How does a small protein hold on to a surface where oily and charged groups sit side by side? The target, a PTS EIIB type-4 domain-containing protein from Bacilli, presents a helix bearing valines, methionines and a phenylalanine alongside a lysine and an aspartate. A binder has to shield the nonpolar groups from water without burying a charge that has no partner.

The target sequence is: MAIELIRIDDRLIHGQVVTTWVKQKGIEQILIINDSITNDPVQKSVFDMMAPQDVIVRTFGVEQFAEIYQKTAIKRKTLLLLTNPVDVETLLNGGVHFNYLNLGGMKFTSTRTRYTRAISLNEREKQALVNISNKGVKVSVQMIPSDKETHISELIEGEG

The starting design is an 80-residue minibinder with three helices: MNEFSDDMNGLDMVKEIAKVNPDGKKSFEDLLAQFQPTLLATMKKLGFGEFSDEEVFRRTRRALRRLYRMYLKYRARNLQ

Every complex here is a model, and every outcome is a prediction drawn from such models rather than a measurement. Each mutant carries substitutions in the binder and is compared with its parent, the best design so far.

What does M13Y do in the binder's first helix, where Met13 rests against target Pro41 and Val42? The mutant is predicted to bind worse. The model cannot place it reliably, so its contacts are unknown; perhaps a rigid ring fits poorly where a flexible chain lay.

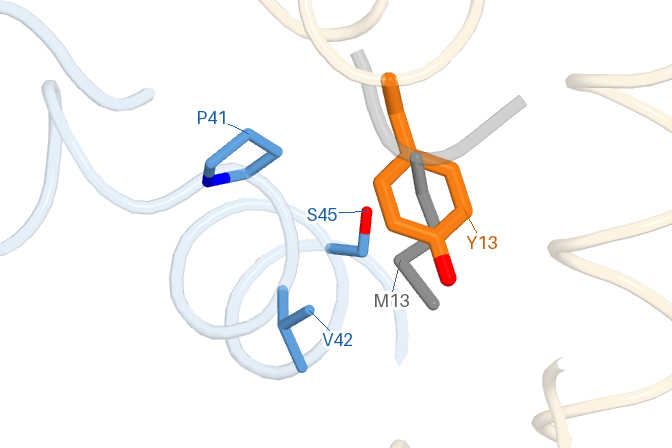
M13Y is shown with the old side chain in gray, the new one in orange, and target Pro41, Val42 and Ser45 in blue. Dashes in these pictures mark polar contacts in a single prediction; some don't hold up in repeat predictions, and the text doesn't count them.

In the binder's third helix, Ala63 touches target Met49 and Arg66 forms a salt bridge with target Asp48, so how does A63L+R66E fare? It ranks worse, with no dependable pose. Glutamate may repel the aspartate, or leucine may crowd the methionine, but the two effects cannot be separated.

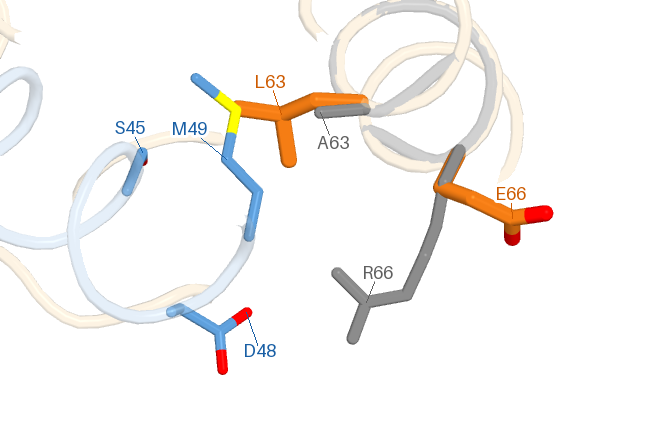
A63L+R66E is laid onto the parent's pose beside target Ser45, Asp48 and Met49.

Binder Leu39, in the second helix, touches target Val42; what follows from L39F? The result is a large predicted gain, and this mutant becomes the parent. Phe39 keeps target Val42 and also reaches Ser45 and Met49, suggesting that the ring covers more of the helix face. Elsewhere, binder Asn2 and Glu3 pick up contacts, while binder Thr60 loses target Met49.

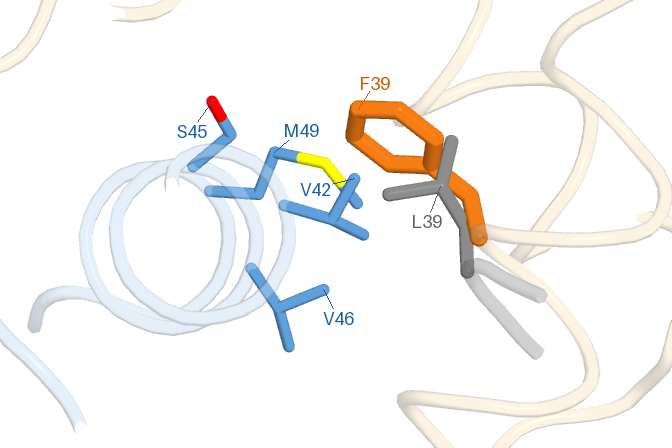
L39F is shown with target Val42, Ser45, Val46 and Met49.

Does F57R matter, given that Phe57 in the binder's third helix has no lasting contact with the target? The mutant ranks about the same, and the parent stays. Arginine finds no steady partner either, which probably explains why so different a side chain is tolerated.

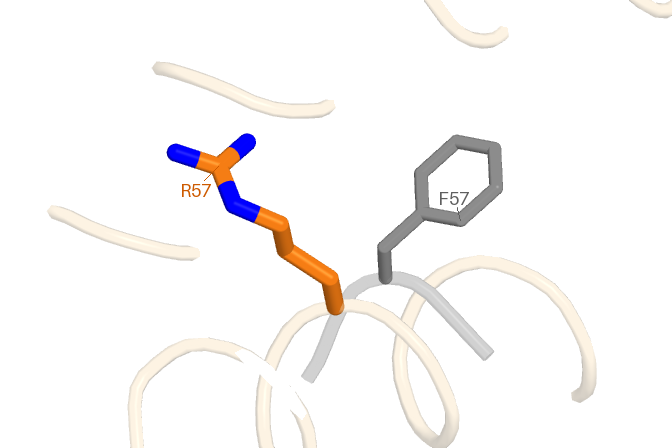
F57R is shown, with no target residue close enough to draw.

What about L46F+A63I, where binder Leu46 in the second helix lies against target Gln43, Val46 and Phe47, and binder Ala63 against target Met49? The modelled interaction gets weaker. Ile63 retains the methionine, but Phe46 keeps only target Phe47 and turns to Arg11, Leu12 and Ile37. Binder Phe39 loses target Ser45 and Met49, so the added bulk may shift the binder, though neither substitution can be blamed alone.

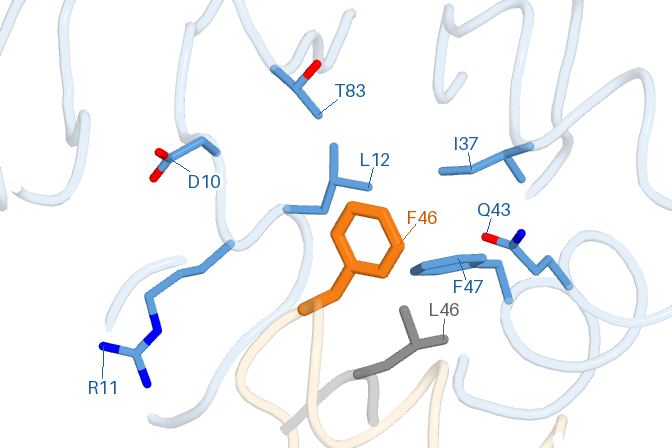
L46F is shown among target residues including Arg11, Leu12, Ile37 and Phe47.

Binder Phe48 reaches from a loop to target Ile13, Val46, Phe47 and Met50; how does F48M compare? It is computed to be unfavorable. Met48 keeps those partners except Ile13, and binder Leu46 slips off target Val46. A slender chain seems to fill this nonpolar patch less well than a ring.

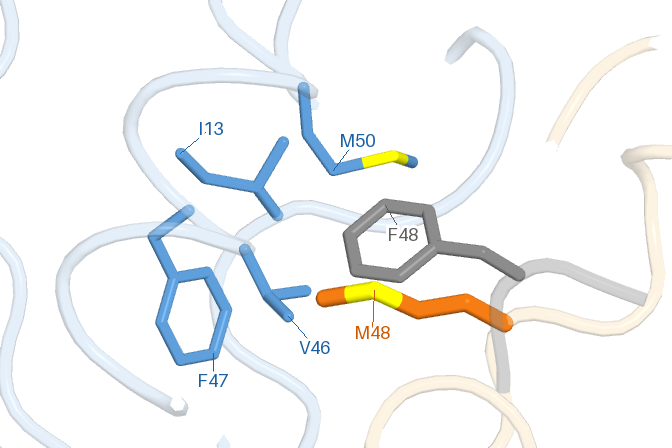
F48M is shown with target Ile13, Val46, Phe47 and Met50.

What happens with E3P in the binder's opening loop? Glu3 hydrogen-bonds to target Gln29 and the Lys75 backbone, touches Thr72 and Ile74, and forms a salt bridge with Arg76. The mutant is predicted to bind better and becomes the parent, carrying L39F along. Pro3 settles against target Phe60, Ile68 and Thr72, binder Phe4 gains target Thr72 and Ile74, and binder Asn9 hydrogen-bonds to target Asp48. Nonpolar packing by a stiffer loop may be worth more than polar bonds that compete with water.

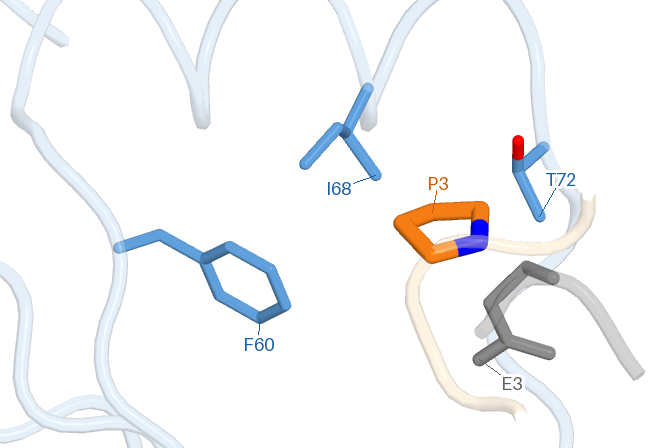
E3P is shown with target Phe60, Ile68 and Thr72, the old binder laid onto the new pose.

How does F48L treat the patch of target Ile13, Val46, Phe47 and Met50 that binder Phe48 covers? It brings a predicted loss. Leu48 only grazes those residues and target His14, and binder Leu46 again loses target Val46. Being hydrophobic is apparently not enough without the ring's breadth.

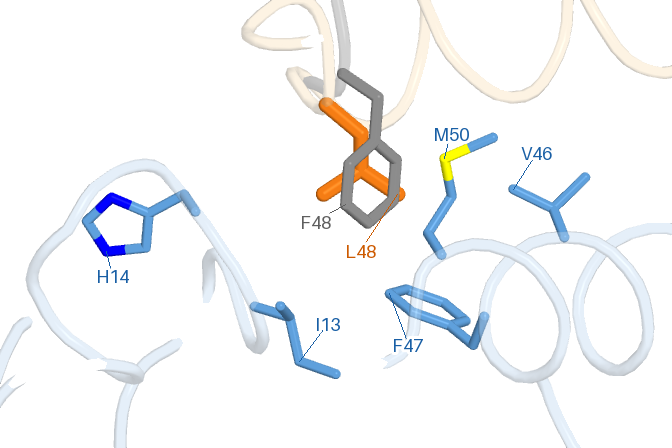
F48L is shown with target Ile13, His14, Val46, Phe47 and Met50.

And L46F by itself, replacing the leucine that meets target Gln43, Val46 and Phe47? This mutant ranks far worse. Phe46 touches target Leu12 and Phe47 and makes a backbone hydrogen bond with Ile13, while binder Asp12 loses target Pro41 and its salt bridge to Lys44. The ring probably cannot fit the leucine's place and disturbs the wider interface.

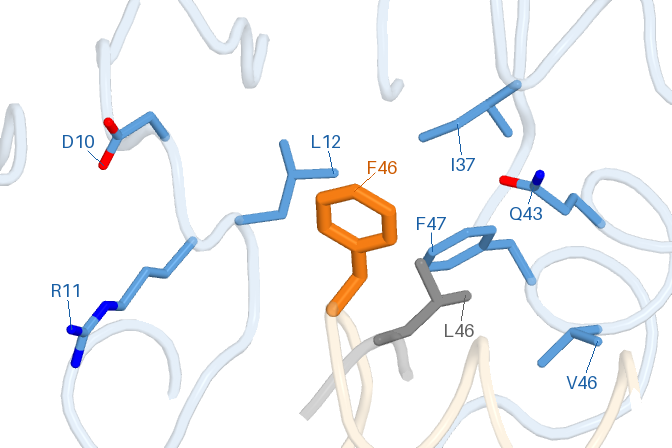
L46F is shown with target residues including Leu12, Gln43, Val46 and Phe47.

What comes of N2L+F48M, when binder Asn2 just brushes target Thr72 and binder Phe48 covers target Ile13, Val46, Phe47 and Met50? The predicted loss is large. Leu2 has no steady partner, and Met48 holds only target Met50. Losing the ring likely contributes, as it did alone in an earlier parent, but the share due to N2L is unknown.

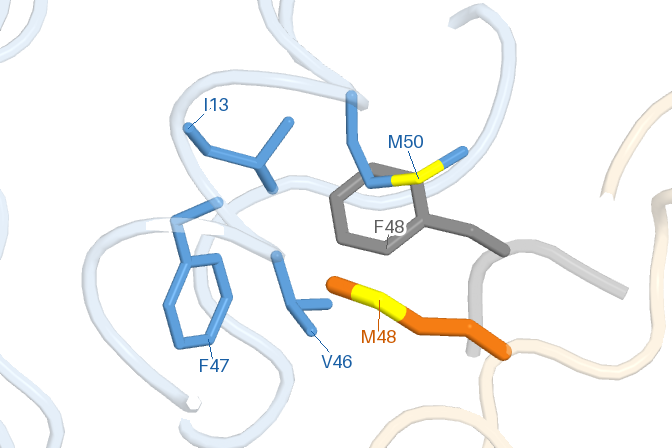
F48M is shown beside target Ile13, Val46, Phe47 and Met50.

Leu40, in the binder's second helix, makes no lasting contact with the target; what should we expect of L40F? It is predicted to bind far worse. Phe40 makes none either, so the contacts do not explain the result. A disturbance of the binder's own packing is one possibility.

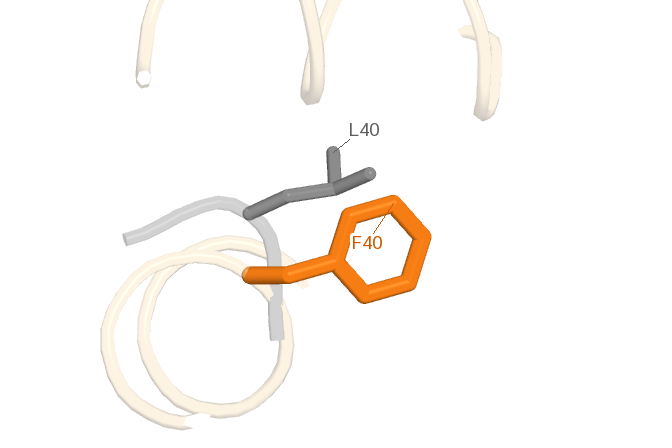
L40F is shown, with no target residue within drawing range.

How does P3A+L46I fare, with binder Pro3 on target Phe60, Ile68 and Thr72, and binder Leu46 on target Gln43, Val46 and Phe47? The modelled interaction gets much weaker. Ala3 retains only target Ile68, and Ile46 gives up target Gln43. A looser loop, a side chain that branches closer to the backbone, or both could be responsible.

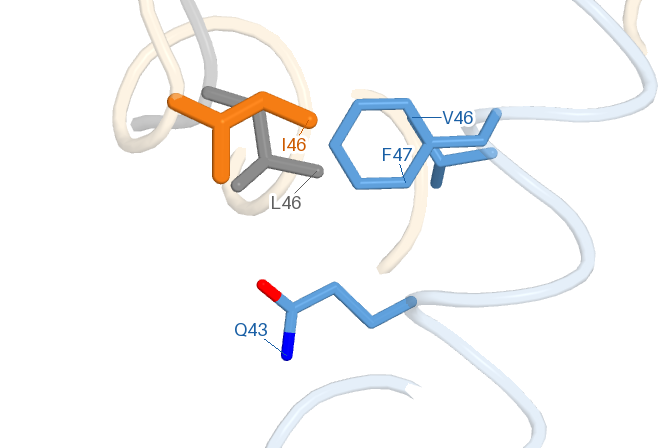
L46I is shown with target Gln43, Val46 and Phe47.

Arg59, in the binder's third helix, touches target Met50 and hydrogen-bonds to the Met49 backbone; what does R59L change? Predicted binding is essentially unchanged, and the parent is kept. Leu59 merely skims both methionines, which suggests that the arginine's contacts add little on balance.

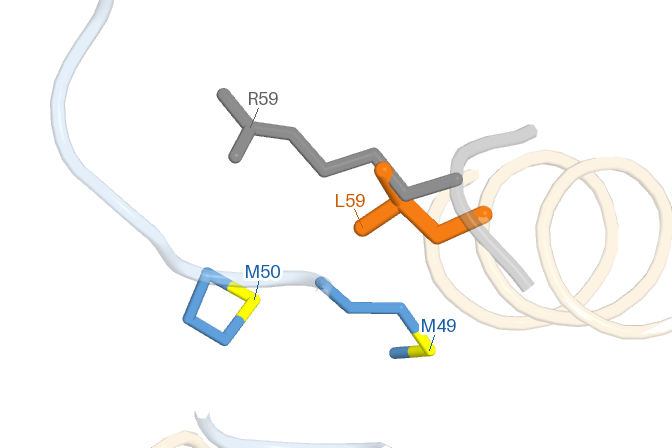
R59L is shown with target Met49 and Met50.

What if P3V puts valine where binder Pro3 meets target Phe60, Ile68 and Thr72? The substitution is computed to be strongly unfavorable. Val3 touches only target Ile68, and binder Asn9 loses its hydrogen bond to target Asp48. Valine is nonpolar and similar in size, so proline's backbone constraint may be what is missing.

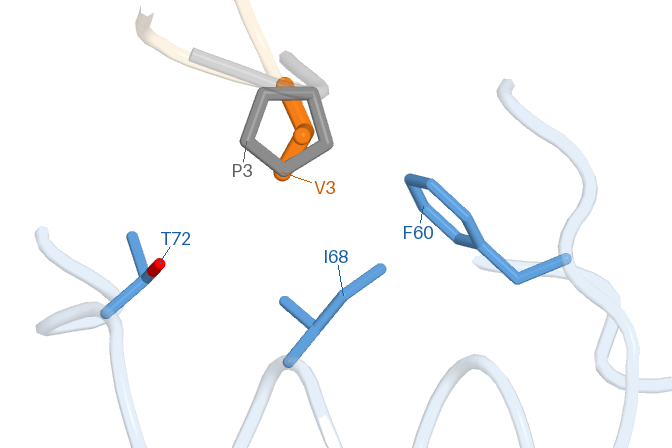
P3V is shown with target Phe60, Ile68 and Thr72.

Binder Phe39 lies across target Val42, Ser45 and Met49; where does F39G leave the design? It ranks far worse, and the model settles on no reliable arrangement. Glycine removes the side chain and tends to destabilize helices, and either effect could matter here.

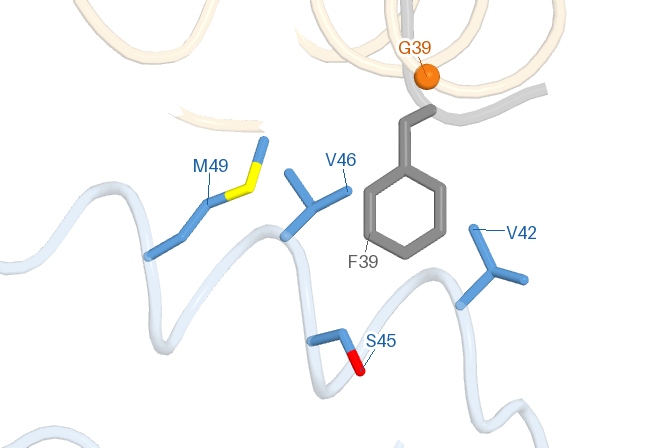
F39G is laid onto the parent's pose beside target Val42, Ser45, Val46 and Met49.

What does D12V+M43A do? Asp12, in the binder's first helix, touches target Pro41 and forms a salt bridge with Lys44, while Met43, in the second, lies against target Val46, Met49 and Met50. The pair brings a predicted gain and is carried forward. Val12 touches the aspartate's partners without the salt bridge, Ala43 scarcely reaches target Val46, and binder Arg59 and Thr60 now pack against target Met49. Alanine may let the third helix settle closer, or valine may suit the proline and the lysine's hydrocarbon stem; neither substitution is tested alone.

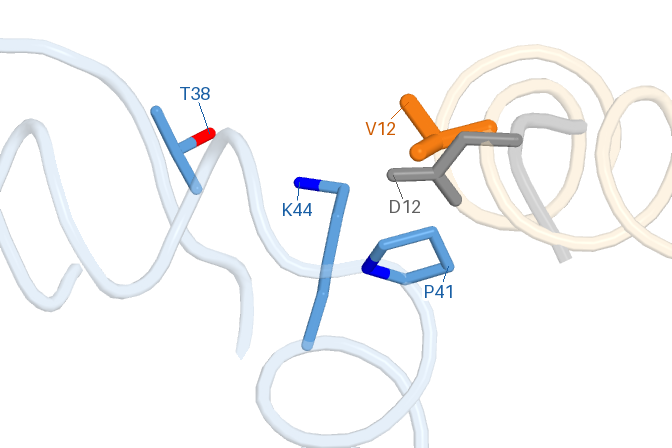
D12V is shown with target Thr38, Pro41 and Lys44.

With binder Phe39 now spanning target Val42, Ser45, Val46 and Met49, how does F39I compare? The mutant is predicted to bind much worse. Ile39 keeps only target Val46 and Met49. Like the starting leucine, it appears too compact to cover the stretch that the ring spans.

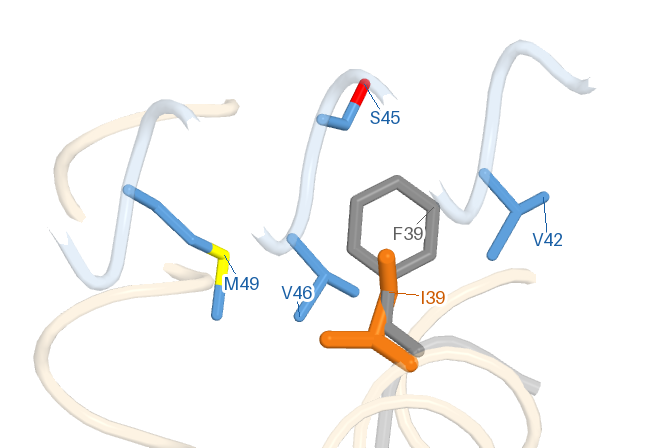
F39I is shown with target Val42, Ser45, Val46 and Met49.

In this parent, Pro3 rests on target Ile68 and Thr72; what is the effect of P3F? It gives a large predicted loss. Phe3 touches only target Ile68, binder Asn9 trades target Asp48 and Arg58 for Lys44 and Ser45, and binder Val12 loses target Lys44. Extra nonpolar surface seems unable to replace the loop shape that proline sets.

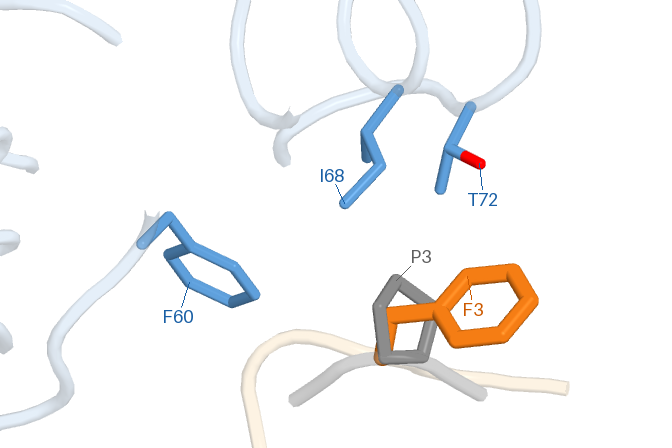
P3F is shown with target Phe60, Ile68 and Thr72.

The best design overall is therefore E3P+D12V+L39F+M43A, which ranks far better than the start and has a confidently predicted interface.

Its sequence is: MNPFSDDMNGLVMVKEIAKVNPDGKKSFEDLLAQFQPTFLATAKKLGFGEFSDEEVFRRTRRALRRLYRMYLKYRARNLQ

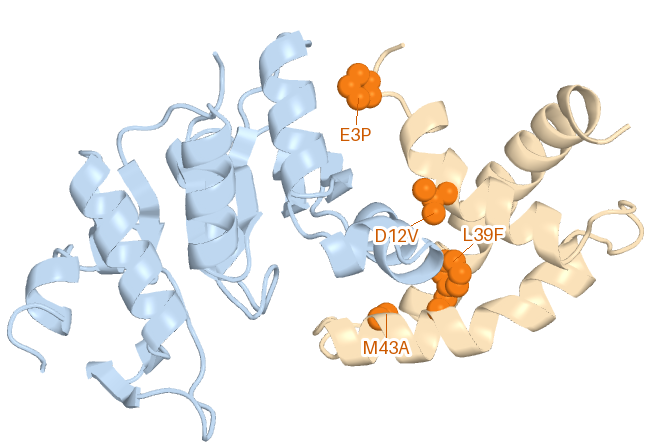
The whole final complex is shown with the target in pale blue, the binder in pale orange, and side chains that differ from the start as orange spheres.

What, then, does this target want from a binder? The predictions favor closely fitted nonpolar side chains along its helix. Binder position 39 does best with phenylalanine across target Val42, Ser45, Val46 and Met49, position 48 with phenylalanine over target Ile13, Val46, Phe47 and Met50, and position 46 with leucine against target Gln43, Val46 and Phe47. At a second patch, around target Ile68 and Thr72, they favor proline at binder position 3, next to the broadly packed Phe4. Binder Val12 and Ala43 are favored as a pair. Polar links from binder Asp6 to target Arg58 and from binder Asn9 to target Asp48 accompany this packing, though neither is tested directly.

The predictions argue against giving up either ring at binder positions 39 and 48, replacing Pro3, introducing Tyr13, Phe40 or Phe46, or combining Leu63 with Glu66. They favor matching each side chain's shape to its place over simply making it larger or more hydrophobic.